# Questions for a Helical Binder on a Frog P2X7-Type Domain

The target is the P2X purinoreceptor 7 intracellular domain-containing protein from *Xenopus laevis*, possibly one domain of it.

Target sequence: MFAEMRAIARAHIRGADYCFQNDPEIVPGDPIRVPDADVEGRLGNTNWCRCGNCVDMPTVDESLCCREIHNFQQFLDQERKCITHNQDMLRHCLDSHLLEFMIKFRGRTSARTFRIHYNREMRKAAYRAFTTWTHGFLGANLRIPIPSCVVHLVRSTFPDPQGQYMGFFWAEDYPAEHMALH

Starting binder sequence: MSEDEEDEILRYLERLLEILRILLELYDRHGLRGSERERIIREMIRKVKKEIRRVRRRKRRRRGGSRRRIYQ

In silico complex, binder last:
């Protein structure tokens, strides 16, 4: 079943890191803006959190609340005050069967690598699923930070055995040909 | 193939079908209706549905045959 489906996909998709090179690229929503507070004003605390579920992060870029991102307001309301409470987010981004399918469907991760580094590969797939769900298909050369509440949920769902996480890298800081998905 | 194996295959195929429908929802939401990728996903859905029907027909025949084979 999967081998046949991959053959069908490969016949119609060429050269794409995320297998969507023929689809129109969706322009990301409004740029993420850090408040006028100094760079260190976000480190060591969660005072910038408006959703109730943010965690302390090691960099300013990662110290991000889902309620600060204009594009995410469509997923929030009175009952869904945090994007991690959105059931479609959970279904699209954290379902282990969906993430495994996406990893296998892409065909870029060896079975050995996936077996050895399962939780790491699942976190990378979750990042891609979330950015795709919220922003659309960004391609290999565009990365956008995700909210700390989402990072925390992803890490709680697929923890690293040693508690070691690479964190977020901008595309220009990590060459695309060597880019490991988050 | 045993009935337990057929049930396991059906659960797998039904889950796969659910996953493919989630992907279609994603494509609709981002304005990619009519894309080549959407067409591939729709073809995969068609094939999974066809396989589900084949397994269900085989399972039904096995049960019916089992009832009639008791020393008739």
């Amino acid at each position: 079943m999967f081998a046949e489906m991959r053959a069908i996909a490969r016949a119609h998709i060429r050269g794409a890191d995320y297998c969507f090179q023929n689809d129109p690229e969706i322009v990301p929503g409004d740029p993420i803006r850090v408040p006028d507070a100094d760079v260190e004003g976000r480190l060591g605390n969660t005072n910038w959190c408006r959703c109730g579920n943010c965690v302390d992060m090691p960099t300013v870029d990662e110290s991000l609340c889902c309620r600060e991102i204009h594009n995410f307001q469509q997923f929030l309301d009175q009952e869904r005050k945090c994007i991690t409470h959105n059931q479609d987010m959970l279904r699209h981004c954290l379902d282990s069967h969906l993430l495994e399918f996406m990893i296998k469907f892409r065909g870029r991760t060896s079975a050995r690598t996936f077996r050895i580094h399962y939780n790491r590969e699942m976190r990378k797939a979750a990042y891609r699923a979330f950015t795709t769900w919220t922003h659309g298909f960004l391609g290999a050369n565009l990365r956008i930070p995700i909210p700390s509440c989402v990072v925390h949920l992803v890490r709680s769902t697929f923890p690293d055995p040693q508690g070691q996480y690479m964190g977020f890298f901008w595309a220009e800081d990590y060459p695309a040909e060597h880019m490991a998905l988050h | 193939m045993s009935e337990d194996e057929e049930d396991e295959i059906l659960r797998y195929l039904e889950r796969l079908l659910e996953i493919l429908r989630i992907l279609l929802e994603l494509y609709d939401r981002h304005g990619l209706r009519g894309s080549e990728r959407e067409r591939i996903i729709r073809e995969m859905i068609r094939k999974v549905k066809k396989e589900i029907r084949r397994v269900r027909r085989r399972k039904r025949r096995r049960r019916g045959g089992s009832r009639r084979r008791i020393y008739q």

Every structure here is modelled, and every verdict on binding is computed from those predicted interfaces, not measured.

## Y to V at position 27

Is the variant with Y to V at position 27, in the binder's helix 1, a stronger binder? Yes, it is predicted to be stronger, and V27 joins the parent sequence. The starting model gives no reliable placement, so what Y27 was doing is unknown. V27 rests against the target's F137. A small greasy side chain plausibly suits that aromatic neighbour.

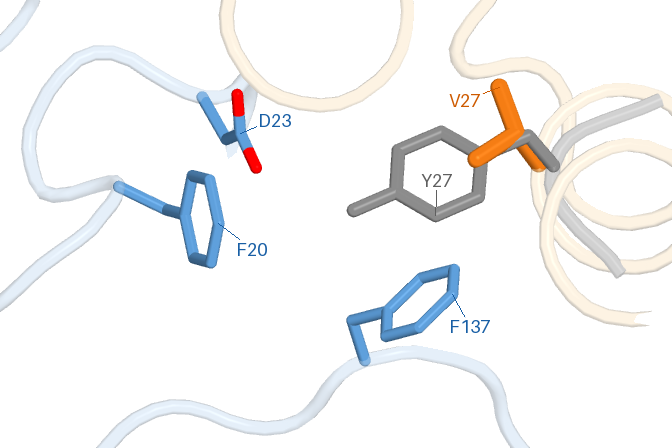
Y to V at position 27, old side chain gray and new one orange, with the target's F20, D23 and F137 in blue. Here and below, any dashes link polar atoms that lie close in one sampled model; a bond that most other predictions lack is treated as absent in the text.

## I to G at position 22, with V to E at position 48

Give me a call on this pair, I to G at position 22 in helix 1 and V to E at position 48 in helix 2: keep, cut, or indifferent? Cut; predicted binding worsens by a wide margin. In the parent sequence, I22 packs against the target's H92, while V48 makes only slight contact with M5. The variant has no dependable pose. Glycine offers no side chain to pack, and glutamate puts a charge near a greasy methionine. Either could be at fault, and this round cannot separate them.

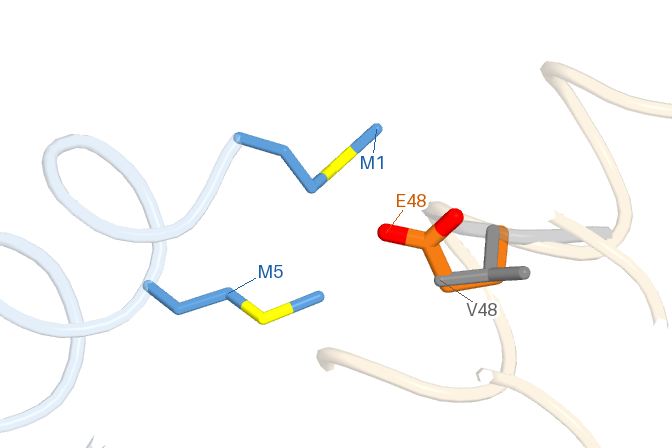
V to E at position 48, the variant laid onto the earlier design's pose, with the target's M1 and M5.

## R to Y at position 37

Predict the outcome of R to Y at position 37, in helix 2, on complex formation with the target. It is predicted to be strongly disfavoured. R37 lies against the target's F20 and F137, its backbone hydrogen-bonds to D23, and its side chain forms a salt bridge with that same aspartate. With Y37 the model finds no trustworthy pose. Tyrosine is large enough to pack but has no positive charge for D23, which may be the problem.

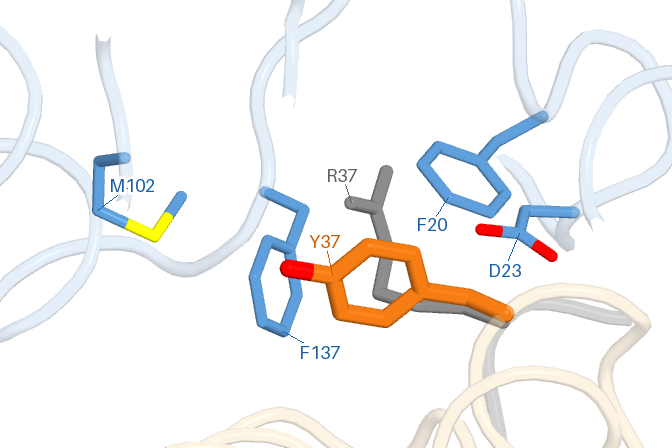
R to Y at position 37, the variant laid onto the earlier design's pose, with the target's F20, D23, M102 and F137.

## I to F at position 19, with L to R at position 20

In what direction, if any, would I to F at position 19 and L to R at position 20, neighbours in helix 1, move binding to the target? Downward, and far, by prediction. In the parent sequence I19 packs on the target's L98 and F101, and L20 lightly touches M5. The variant's contacts cannot be read with confidence. Arginine brings charge to a greasy area and phenylalanine brings bulk, so both are suspects, and neither can be singled out.

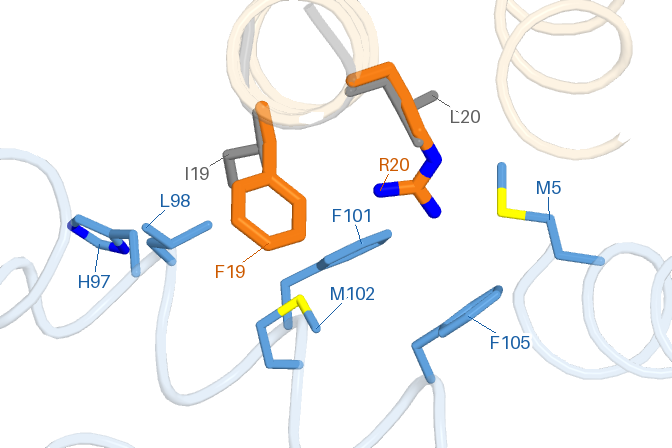
I to F at position 19 and L to R at position 20, laid onto the earlier design's pose, with the target's M5, H97, L98, F101, M102 and F105.

## R to Q at position 37

Does R to Q at position 37 bring about stronger binding than that of the parent sequence? No, predicted binding weakens greatly. R37 is the residue that pairs with the target's D23 and packs on F20 and F137. Glutamine stays polar but is neutral, and the predicted pose is lost again. Polarity alone seems not to be enough here, which fits a need for positive charge.

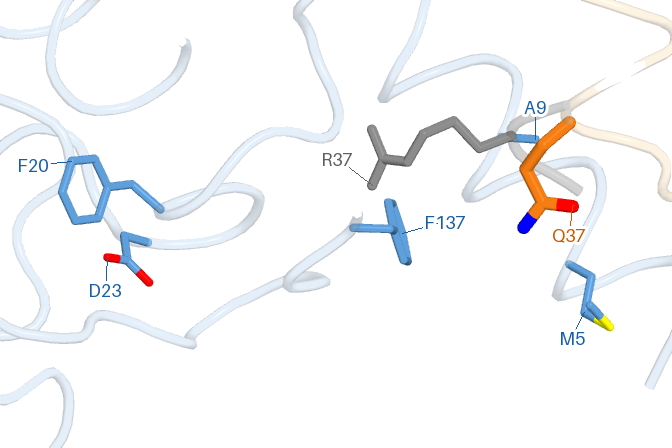
R to Q at position 37, with the target's M5, A9, F20, D23 and F137.

## R to W at position 29

Tell me whether the variant with R to W at position 29, near the end of helix 1, gains or loses affinity for the target. It is predicted to lose affinity. R29 packs on the target's F75 and W133, and its side chain hydrogen-bonds to the backbone of W133. No reliable contacts remain for W29. Tryptophan ought to like aromatic company, so its bulk may be what fails to fit.

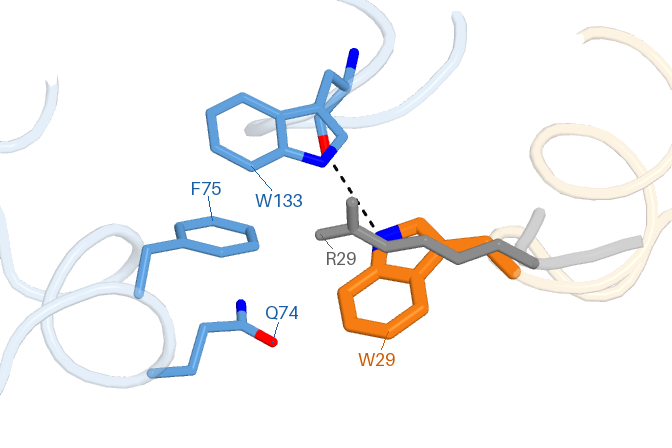
R to W at position 29, with the target's Q74, F75 and W133.

## L to W at position 32

Is the variant with L to W at position 32, in the loop between the binder's helices, a stronger binder? No, it is predicted to be weaker. L32 nestles against the target's P24, I26 and F137, all of them greasy. Tryptophan is greasy too, yet its pose is not dependable. Size, rather than polarity, is the likelier objection.

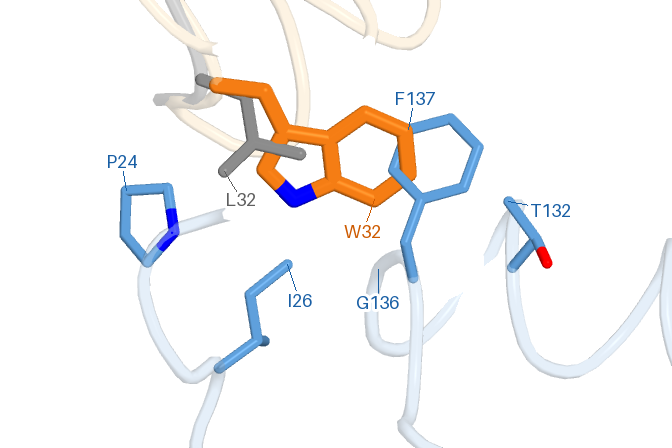
L to W at position 32, the variant laid onto the earlier design's pose, with the target's P24, I26, T132, G136 and F137.

## R to D at position 37

Give me a call on R to D at position 37: keep, cut, or indifferent? Cut; predicted binding worsens severely. The salt bridge from R37 to the target's D23 cannot survive this substitution, since aspartate would set negative against negative. The model offers no firm pose. Tyrosine, glutamine and aspartate have now all failed here, and what they share is the missing positive charge.

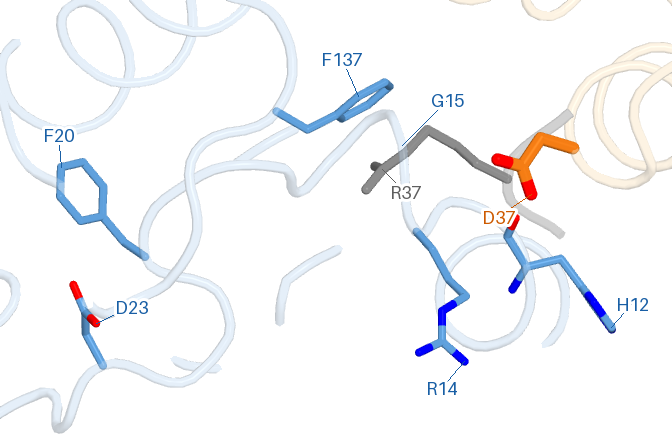
R to D at position 37, with the target's H12, R14, G15, F20, D23 and F137.

## R to L at position 15

Predict the outcome of R to L at position 15, in helix 1, on complex formation with the target. It is predicted to be strongly disfavoured. R15 packs on the target's H97, and L15 has no confident contacts at all. Leucine can still pack, so the loss perhaps reflects arginine's charge and hydrogen-bonding ability, though the contacts do not settle it.

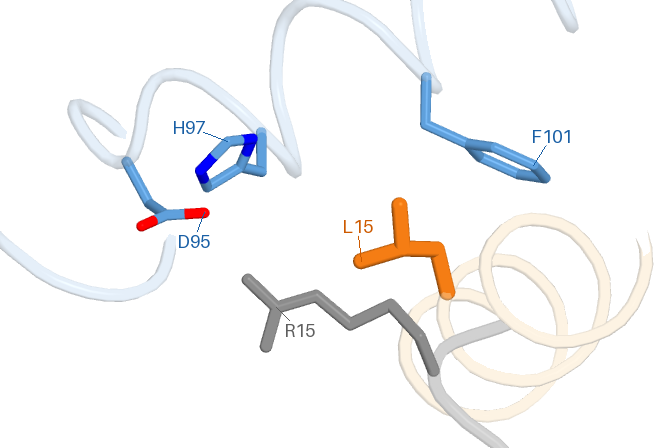
R to L at position 15, with the target's D95, H97 and F101.

## R to M at position 29

In what direction, if any, would R to M at position 29 move binding to the target? Upward, by prediction, and M29 is carried forward. The hydrogen bond to the backbone of W133 goes, but M29 still packs on the target's F75 and W133. Elsewhere I22 and E25 both reach R91, the latter by a salt bridge, and L26 meets H92, while H30 leaves H135. A slim, greasy side chain seems to suit these aromatics better than a charged one or a bulky one.

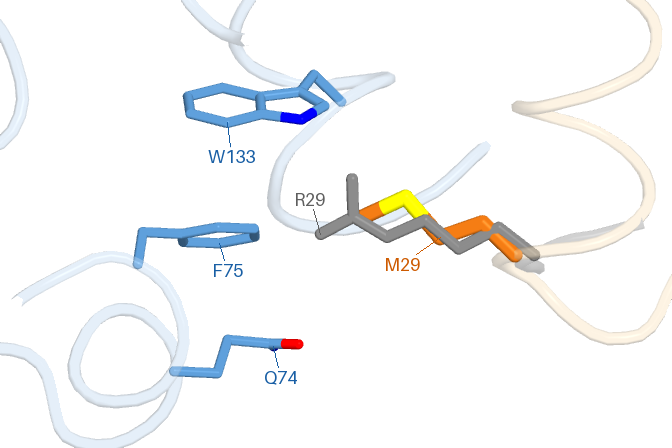
R to M at position 29, with the target's Q74, F75 and W133.

## M to S at position 29

Does M to S at position 29 bring about stronger binding than that of the parent sequence? No, predicted binding weakens greatly. M29 covers the target's F75 and W133; S29 leaves no reliable pose to inspect. Serine is short and polar, so it probably cannot replace that greasy cover.

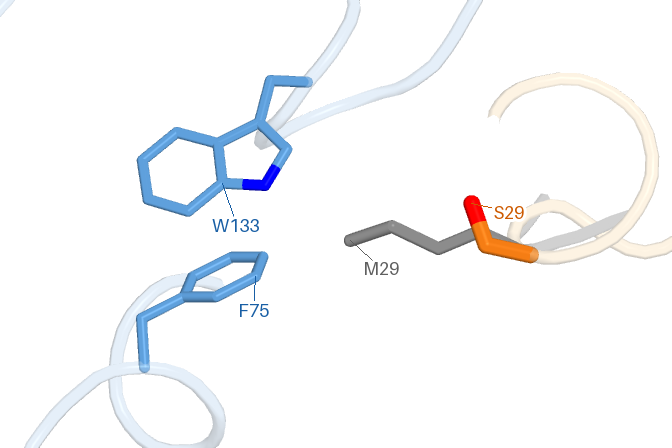
M to S at position 29, with the target's F75 and W133.

## K to F at position 47

Tell me whether the variant with K to F at position 47, in helix 2, gains or loses affinity for the target. It is predicted to gain affinity, and F47 is kept. K47 packs only on the target's I8, whereas F47 packs on M1, E4 and I8. L16 also picks up M1, as E51 lets it go. A broad greasy ring plausibly makes more of this methionine and isoleucine than a charged lysine does.

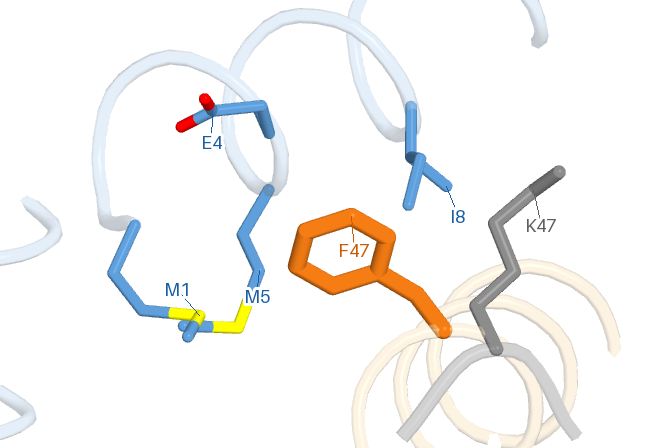
K to F at position 47, with the target's M1, E4, M5 and I8.

## I to L at position 22, with M to L at position 44

Is the variant with I to L at position 22 in helix 1 and M to L at position 44 in helix 2 a stronger binder? Yes, predicted to be stronger, and both leucines stay. Their own contacts do not explain it: position 22 packs on the target's R91 and H92 before and after, and position 44 on M5, I8, F105 and L181. Y12 gains F2, while L23 loses M102 and E43 loses I8. The credit belongs to the pair.

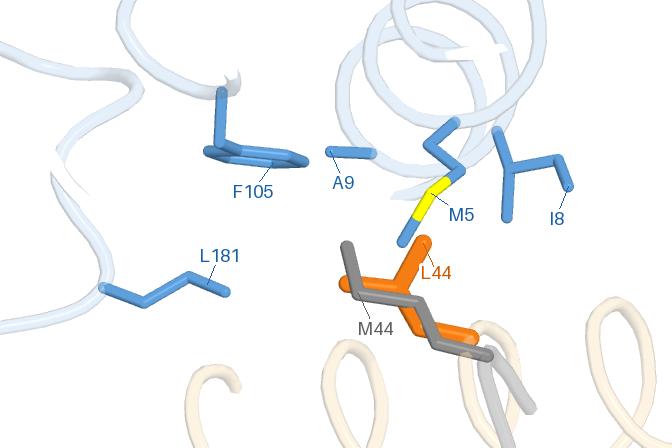
M to L at position 44, with the target's M5, I8, A9, F105 and L181.

## L to M at position 26

Give me a call on L to M at position 26, in helix 1: keep, cut, or indifferent? Cut; predicted binding worsens. L26 packs on the target's H92, W133 and F137. M26 keeps the first two and adds T132 but drops F137. L23 gains F101 and R37 a salt bridge with D23, while Y12 loses F2 and L44 loses L181. Giving up greasy contacts may outweigh the gains.

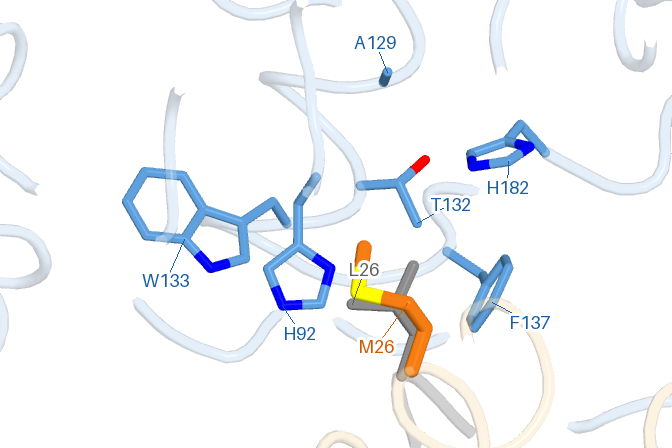
L to M at position 26, with the target's H92, A129, T132, W133, F137 and H182.

## L to A at position 44

Predict the outcome of L to A at position 44 on complex formation with the target. It is predicted to be strongly disfavoured. L44 fills a greasy patch formed by the target's M5, I8, F105 and L181, and A44 holds no lasting contact there. Y12, L20 and L23 each lose a contact as well, and a salt bridge from R37 to D23 does not make up for it. Alanine is probably too small.

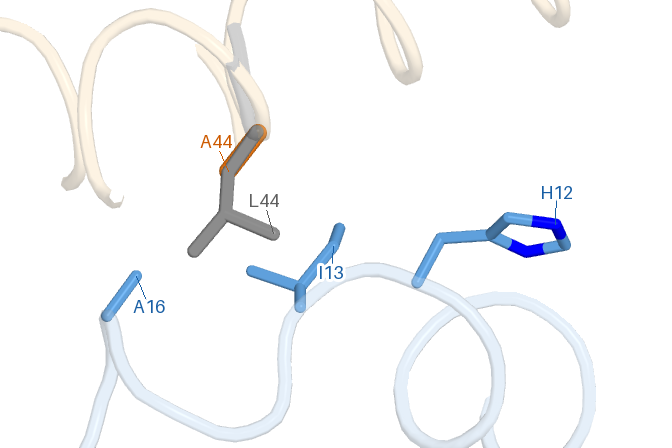
L to A at position 44, the old binder laid onto the new pose, with the target's H12, I13 and A16.

## The sequence that remains

The best design carries V27, M29, F47, L22 and L44, and is predicted to bind far better than the start, now with a confident pose.

Final binder sequence: MSEDEEDEILRYLERLLEILRLLLELVDMHGLRGSERERIIRELIRFVKKEIRRVRRRKRRRRGGSRRRIYQ

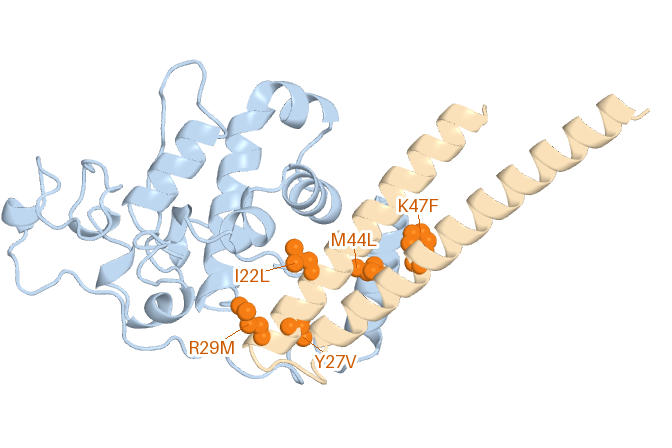
The whole final complex, target pale blue and binder pale orange, with side chains that differ from the start as orange spheres.

## What this target wants from a binder

The predictions favor two helices that lay greasy side chains on the target's own greasy and aromatic residues. On helix 2, position 44 wants leucine or methionine, not alanine, and position 47 prefers phenylalanine to lysine. On helix 1, valine suits position 27, leucine position 26, and methionine position 29, where tryptophan is too much and serine too little. The loop's L32 is better left alone than widened to tryptophan.

Charge matters in a few places. Keep arginine at 37, near D23, where all three replacements fail, and at 15, beside H97. Positions 19, 20, 22 and 48 were altered only in pairs, so there the advice is softer: keep them greasy, and be wary of glycine or new charge.